Student: The target is an AsnC/Lrp transcription regulator ligand binding domain-containing protein from unclassified Nitrososphaerota.

Target sequence: MSKAFVLLNCDIGSHDTIIDELLTFKGVSYAHKTHGVYDIIVMLELSSQQELRIGIEKIRRMDALRSSLTLIVTKE

Starting nanobody, numbered sequentially like the target: QVQLQESGGGLVQPGGSLRLSCAASGDTSNIFMVGWYRQAPGHQRELVAVKLSSGETFYTESVKGRFTISRDNARKMVYLQMNSLKPEDTAVYYCNALVRDLRVGSSYYDDYWGQGTQVTVSS

Co-folded model of the target and the binder:
């Protein structure tokens, strides 16, 4: 499995809606509110790096997002 | 490379407390995120808590208000304080670190794991 974390900032008041939508996406195993610089953390697990990148782009295209930071996990 | 070693697991009664420790060694300067995961028999490993180097924390809903992740950078330690323990918290707990992989790019991180420590909550 290929894994990534995506950190999101979103419009005020949209956290629950965004999290509910995220949990319907293929490979999203975790989505939760955070405190600090980012509002939401998402964990994405998919069978290949290609699928992972497709999933990341789907998340980044969500309407209510103001910014994102992607952390792609590499295994040595 | 980063090496992680957990300690502090054990047998405890419901309502009790345990503090898990995770000692990090090696090249720890690029740790971006530390976390705790757990795995019960017959279940997949699940996220419990993470803490970013910038200070943000978050917890899975079932432990929120009961567990606290903390980090001591000077001692290279990560902790999980577990209060009000329930039988459902019984699992092997794993320490995890995400370390920036500067060789690949700024968006790439390497996963490092400890060997796990058993927590058993039963009367």
């Amino acid at each position: 499995m290929s894994k990534a974390f995506v950190l999101l900032n979103c419009d005020i008041g949209s956290h629950d809606t965004i999290i509910d939508e995220l949990l319907t996406f293929k490979g999203v195993s975790y989505a939760h509110k955070t405190h600090g610089v980012y509002d939401i953390i998402v964990m994405l697990e998919l069978s290949s790096q290609q699928e992972l990148r497709i999933g990341i782009e789907k998340i980044r295209r969500m309407d209510a997002l103001r910014s994102s930071l992607t952390l792609i996990v590499t295994k040595e | 490379q980063v090496q992680l070693q957990e300690s502090g697991g054990g047998l405890v009664q419901p309502g009790g407390s345990l503090r898990l420790s995770c000692a990090a060694s090696g090249d720890t300067s690029n740790i971006f995120m530390v976390g705790w995961y757990r795995q019960a028999p017959g279940h997949q490993r699940e996220l419990v808590a993470v803490k970013l180097s910038s200070g943000e924390t978050f917890y899975t809903e079932s432990v929120k208000g009961r567990f606290t992740i903390s980090r001591d950078n000077a001692r290279k330690m990560v902790y999980l304080q577990m209060n009000s323990l329930k039988p459902e918290d019984t699992a092997v707990y794993y320490c995890n670190a995400l370390v920036r992989d500067l060789r690949v790019g700024s968006s790439y991180y390497d996963d490092y794991w400890g060997q796990g420590t058993q927590v058993t909550v039963s009367s």

Tutor: All structures and outcomes here are computed predictions, so real binding may differ.

Student: What affinity change is expected for the binder's Phe58→Ser mutant?

Tutor: A large predicted increase. In CDR2, Phe58 packs against target Thr34 and Ile41. Serine instead hydrogen-bonds to target Tyr30 and the Lys33 backbone, while the binder's Tyr37 and Leu47 reach target Met43 and its Leu98 reaches target Leu71. A small polar residue probably lets the surfaces settle closer. This becomes the template.

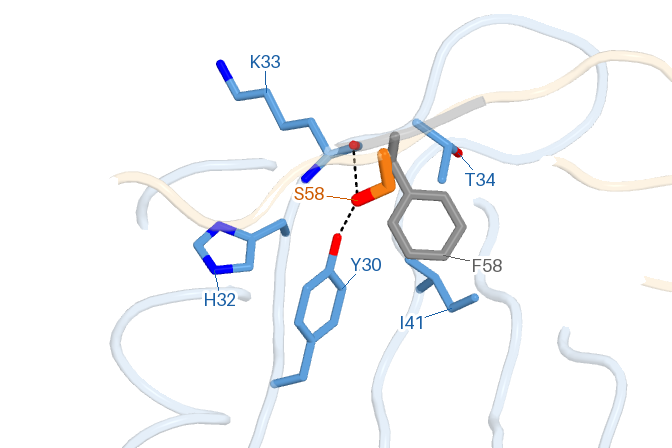
Phe58→Ser, with the old side chain gray, the new one orange, and target residues including Tyr30, Lys33 and Thr34 blue. Here and below, any dashes link polar atoms that lie close in one sampled model; a bond that most other predictions lack is treated as absent in the text.

Student: Is Tyr59→Glu with Tyr109→Thr bad news for predicted binding?

Tutor: Yes, the model ranks it lower. Position 59 loses its backbone hydrogen bond to target Tyr30, and binder Leu98 leaves target Leu71. Thr109, in CDR3, keeps tyrosine's contacts with target Leu71, Ile72 and Thr74, so I suspect Glu59, though neither is tested alone.

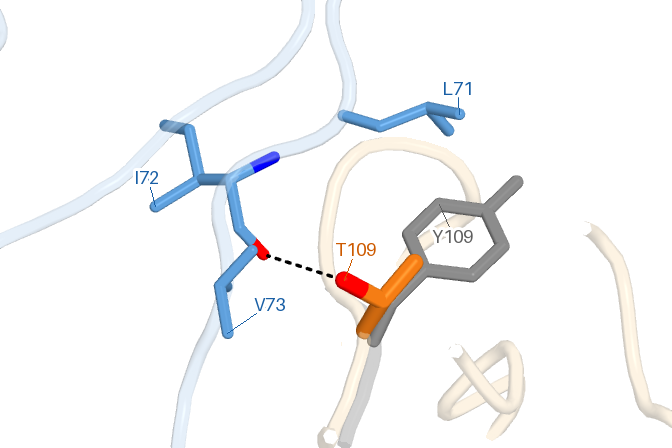
Tyr109→Thr beside target Leu71, Ile72 and Val73.

Student: Should Met33→Arg with Glu56→Asp go into affinity maturation?

Tutor: No, it is predicted to undermine binding severely, leaving no reliable placement. Met33, in CDR1, rests on target Phe5, while Glu56 lies along the target's His35–Val37 loop. A charge may be unwelcome against Phe5, but the shorter acid could also matter.

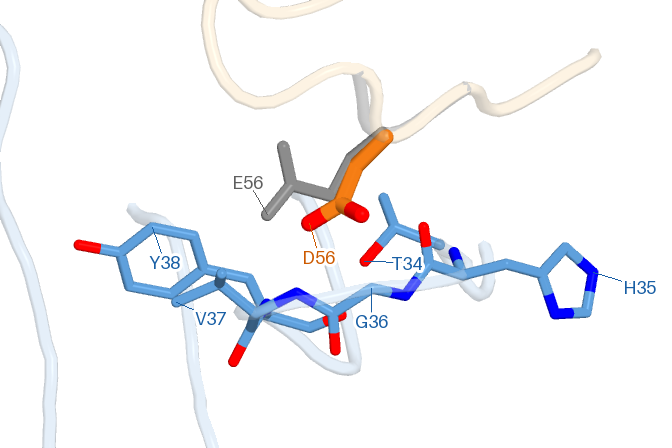
Glu56→Asp overlaid on the template's pose, near target His35, Gly36 and Val37.

Student: How does Leu52→Arg, Glu56→Leu and Tyr108→Phe compare with the template?

Tutor: It probably underperforms by far, as the model cannot settle on a complex. Arg52 brings charge near hydrophobic target Leu7, and Leu56 cannot make glutamate's hydrogen bond to the target Val37 backbone. Phe108 keeps the ring that meets target Ile72 and Thr74, so it looks the mildest change.

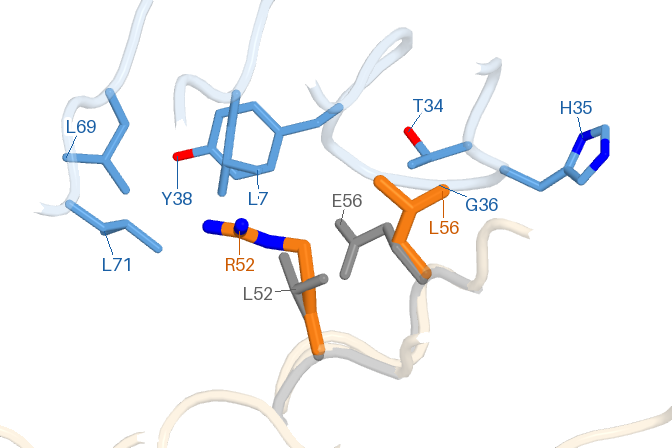
Glu56→Leu and Leu52→Arg overlaid on the template's pose, near target Leu7, His35 and Tyr38.

Student: Is the Phe32→Tyr, Ser58→Phe and Tyr108→Gly mutant a weaker or stronger predicted partner?

Tutor: Much weaker, it appears, with no trustworthy pose. It reverses the helpful serine mutation, adds a hydroxyl where binder Phe32 meets target Leu7 and Leu71, and removes the ring beside target Ile72. All could contribute.

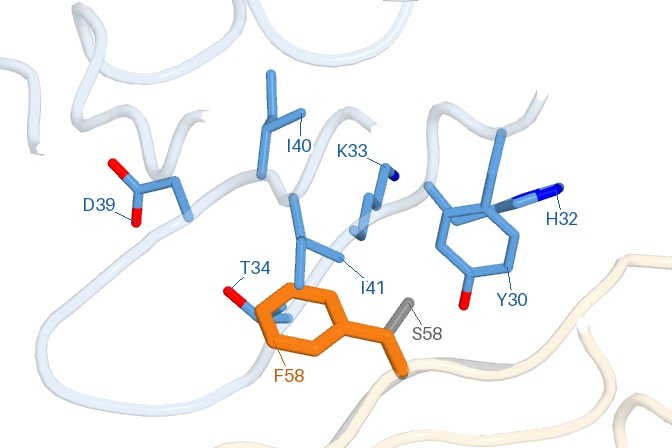
Ser58→Phe overlaid on the template's pose, near target Tyr30, Thr34 and Ile41.

Student: What is expected of Ser58→Gln with Asp111→Gln?

Tutor: A decrease in predicted affinity, and the binder shifts. Gln58 hydrogen-bonds to target Thr34 and Tyr38 instead of Tyr30 and Lys33. Gln111 touches target Phe5 and Lys75 but lacks aspartate's salt bridge to target Lys3. The binder's Phe32 and Met33 leave target Leu7 and Phe5, and the new contacts apparently fail to compensate.

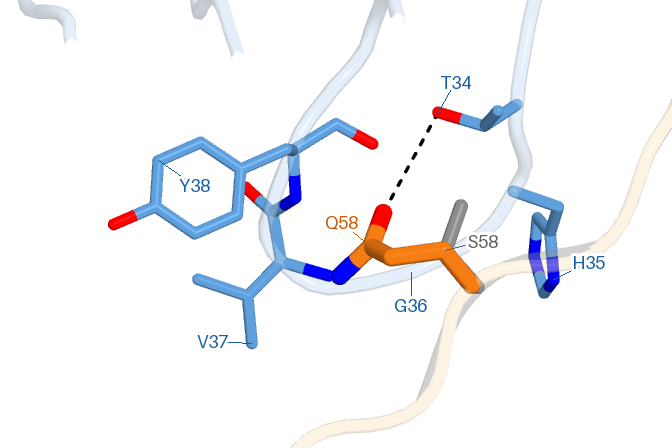
Ser58→Gln near target Thr34 and Tyr38, with the old binder laid onto the new pose.

Student: Does Phe32→Gln with Ser58→Gly spell trouble in the model?

Tutor: Yes, serious trouble: no convincing complex forms. Glutamine puts a polar group against the two target leucines, and glycine lacks serine's hydroxyl. Smallness alone may not suffice at 58, though Gln32 could explain the loss.

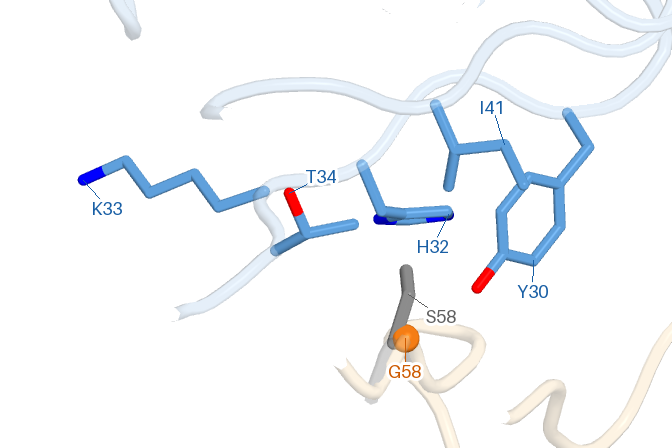
Ser58→Gly overlaid on the template's pose, near target Tyr30 and Lys33.

Student: Should Glu56→Asp, Ser107→Tyr and Tyr108→Gln go forward?

Tutor: Yes, they seem to boost predicted binding, and this becomes the template. Asp56 hydrogen-bonds to the backbone of target Tyr38 as well as Val37, and binder Thr57 pairs with the target His35 backbone. Tyr107 adds packing on target Leu69, while Gln108 keeps the contact with target Thr74 but loses Ile72. The credit cannot be divided, but Asp56 is evidently tolerated, which points to Arg33 in the earlier pair.

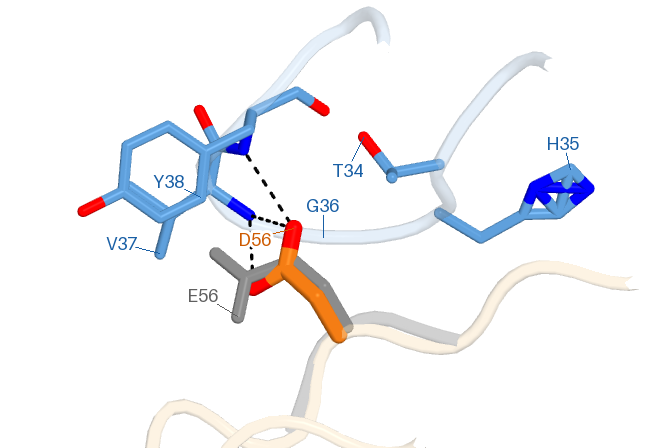
Glu56→Asp beside target His35, Gly36, Val37 and Tyr38.

Student: How does Phe32→Lys with Tyr107→Lys measure up?

Tutor: It probably falls far short of the template, with no dependable predicted pose. Both rings lie on target leucines, Phe32 on Leu7 and Leu71, Tyr107 on Leu69. Charged lysines likely suit those surfaces poorly.

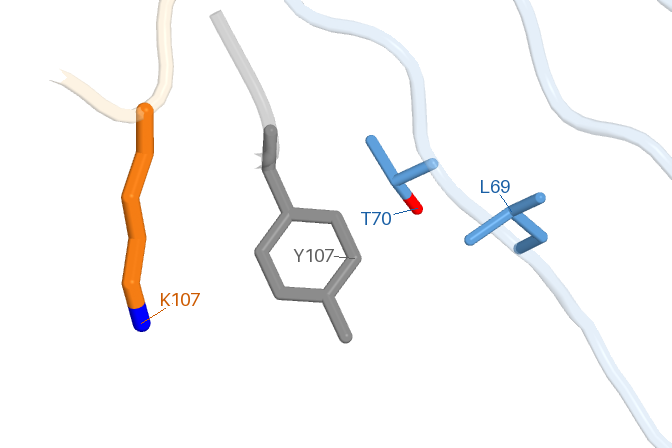
Tyr107→Lys overlaid on the template's pose, near target Leu69 and Thr70.

Student: Is Leu52→Ile, Thr57→Ser and Tyr107→Lys weaker or stronger?

Tutor: Much weaker, the prediction suggests. Ile52 keeps target Leu7 but loses Tyr38, and Ser57 retains the backbone bond to target His35. Lys107 gives up both the packing on target Leu69 and the backbone bond to Ile72, plausibly the larger cost.

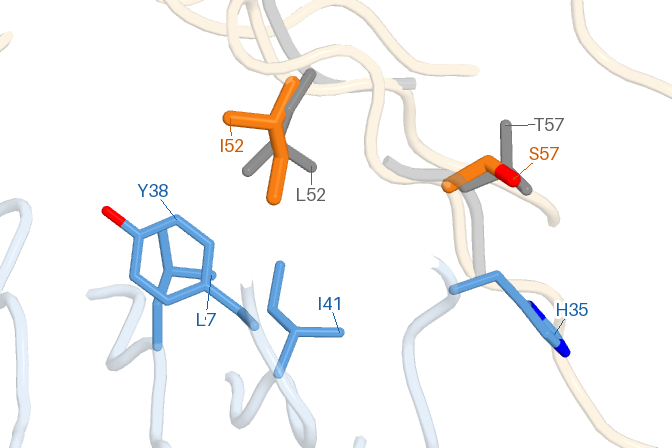
Leu52→Ile and Thr57→Ser near target Leu7, His35 and Tyr38.

Student: What change is expected from Ser58→Phe, Tyr107→Asp and Asp110→Tyr?

Tutor: A large drop in predicted affinity. Asp107 trades target Leu69 for a salt bridge with target Arg53, and Tyr110 loses the hydrogen bond to target Thr74. Phe58 forfeits serine's hydrogen bonds, and the binder's framework leaves target Met43, as though the ring props the surfaces apart.

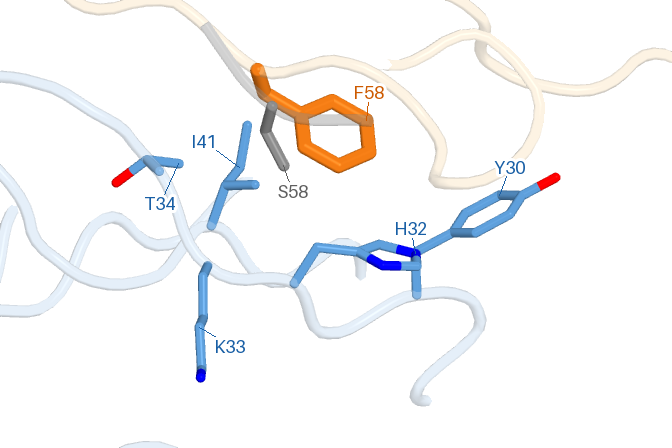
Ser58→Phe among target Tyr30, His32, Thr34 and Ile41.

Student: Are Thr57→Lys, Gln108→Asn and Asp111→Ser bad news?

Tutor: Yes, predicted binding falls sharply and the placement becomes uncertain. Ser111 cannot form the salt bridge with target Lys3, Lys57 may disturb the pairing with target His35, and the shorter Asn108 may miss target Thr74. Their shares are unknown.

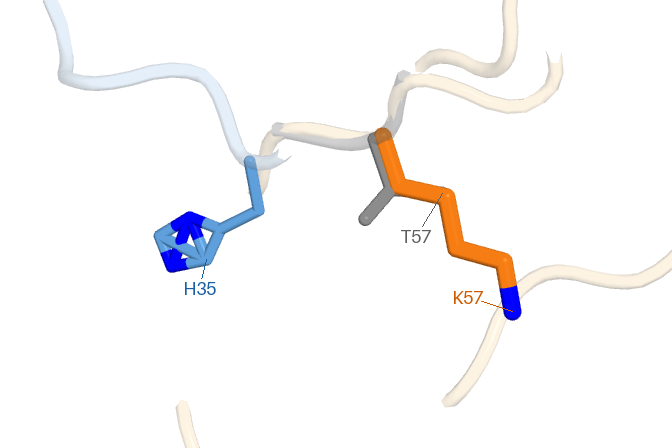
Thr57→Lys overlaid on the template's pose, beside target His35.

Student: Does Leu52→Ile with Ser58→Tyr belong in the next round?

Tutor: No, it is expected to weaken binding greatly. Ile52 again loses target Tyr38. Tyr58 hydrogen-bonds to target His32, but the bonds to target Tyr30 and the framework packing on target Met43 disappear. That echoes phenylalanine, suggesting bulk is the problem.

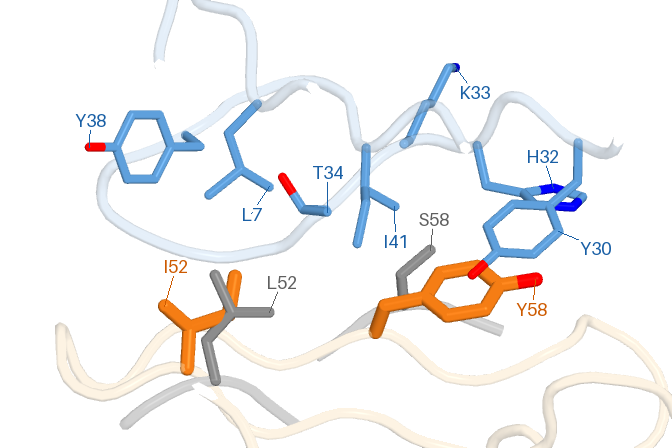
Ser58→Tyr and Leu52→Ile near target Tyr30, His32, Tyr38 and Ile41.

Student: How does Asp56→Phe with Thr57→His compare?

Tutor: It probably does far worse than the template in the model. His57 keeps the backbone pairing with target His35. Phe56 abandons the loop's hydrogen bonds to pack on target Leu7, Thr34, Tyr38 and Ile41, while the binder's Phe32 and Leu52 lose target Leu7. The new ring seems to displace useful packing.

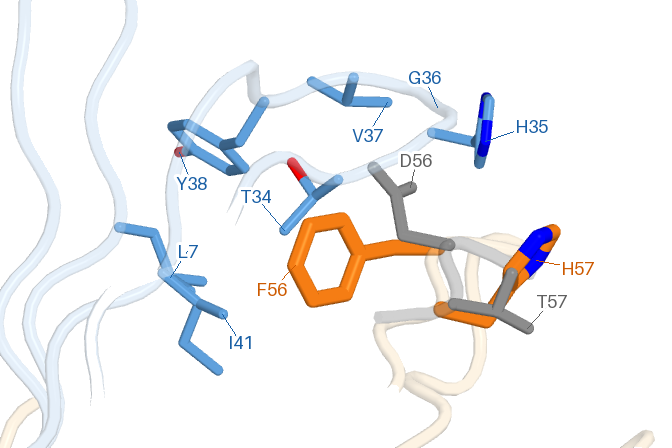
Asp56→Phe and Thr57→His near target Leu7, His35 and Tyr38.

Student: Is Ser58→Leu, Gln108→Trp and Asp111→Trp a weaker or stronger partner?

Tutor: Far weaker, by prediction, with no credible docking. Leu58 cannot replace serine's side-chain hydrogen bonds, Trp111 removes the charge facing target Lys3, and Trp108 adds bulk by target Thr74. Any of these might be responsible.

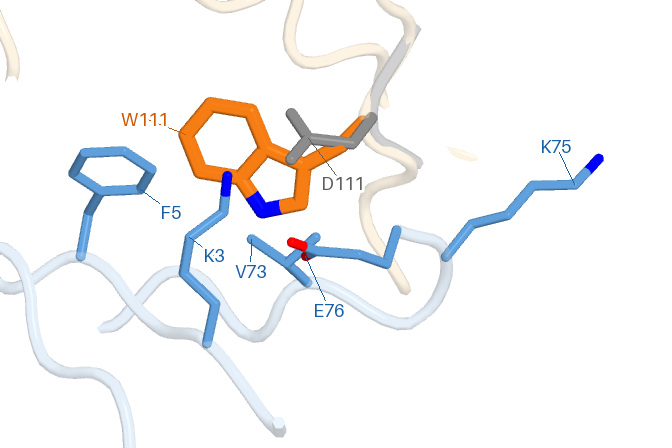
Asp111→Trp overlaid on the template's pose, near target Lys3, Val73 and Glu76.

Student: What affinity change is expected for Asn30→Gly with Ser53→Arg?

Tutor: A predicted increase, so both are kept. Neither position, in CDR1 and CDR2 respectively, touches the target steadily before or after, so the contacts do not explain the gain.

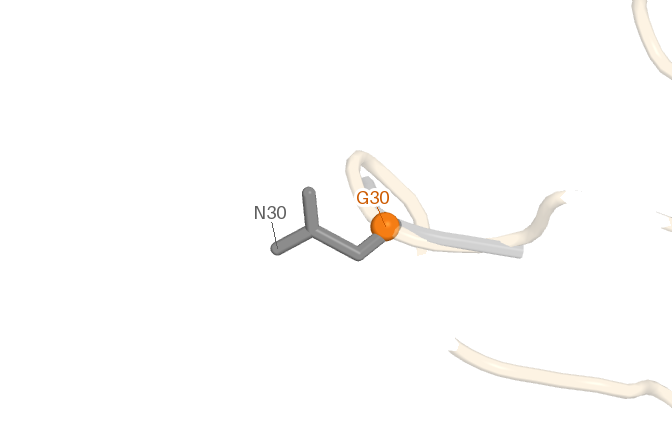
Asn30→Gly, with no target residue close enough to be drawn.

Student: Which design is best overall?

Tutor: That last mutant, predicted to be far better than the start, with a confidently modelled interface. It carries Asn30→Gly, Ser53→Arg, Glu56→Asp, Phe58→Ser, Ser107→Tyr and Tyr108→Gln.

Final sequence: QVQLQESGGGLVQPGGSLRLSCAASGDTSGIFMVGWYRQAPGHQRELVAVKLRSGDTSYTESVKGRFTISRDNARKMVYLQMNSLKPEDTAVYYCNALVRDLRVGSYQYDDYWGQGTQVTVSS

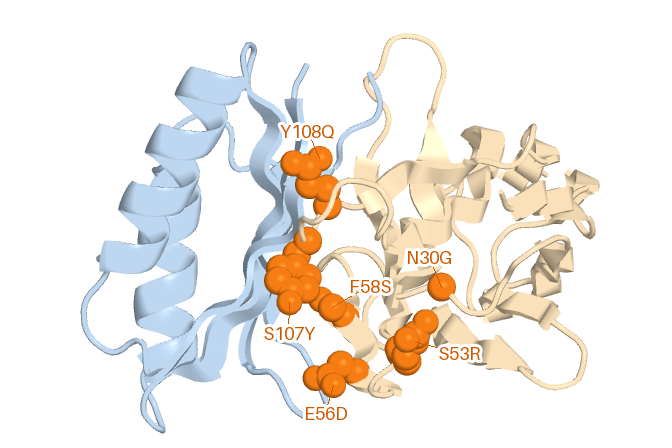
The final complex, with the target pale blue, the binder pale orange, and side chains that differ from the start as orange spheres.

Student: What does this target want from a binder?

Tutor: The predictions favor hydrophobic cover for its strands: the binder's Phe32, Met33, Leu52 and Leu98 over target Phe5, Leu7, Leu71 and Val73, with framework Tyr37 and Leu47 on target Met43.

Around that patch, they favor precise polar contacts. Position 58 suits a small hydroxyl facing target Tyr30 and Lys33, the only mutation tested alone. Position 56 suits an acid that hydrogen-bonds to the target's loop backbone. In CDR3, residue 109 pairs through its backbone with target Ile72 and Thr74, Asp110 bonds to target Thr74, and Asp111 meets target Lys3. Tyr107 is less certain, as its contacts do not persist in the final model.

The predictions disfavor bulk at 58 and, more tentatively because mutations came together, positive charge at 32, 33, 52 or 107, hydrophobic residues at 56, and losing the acid at 111.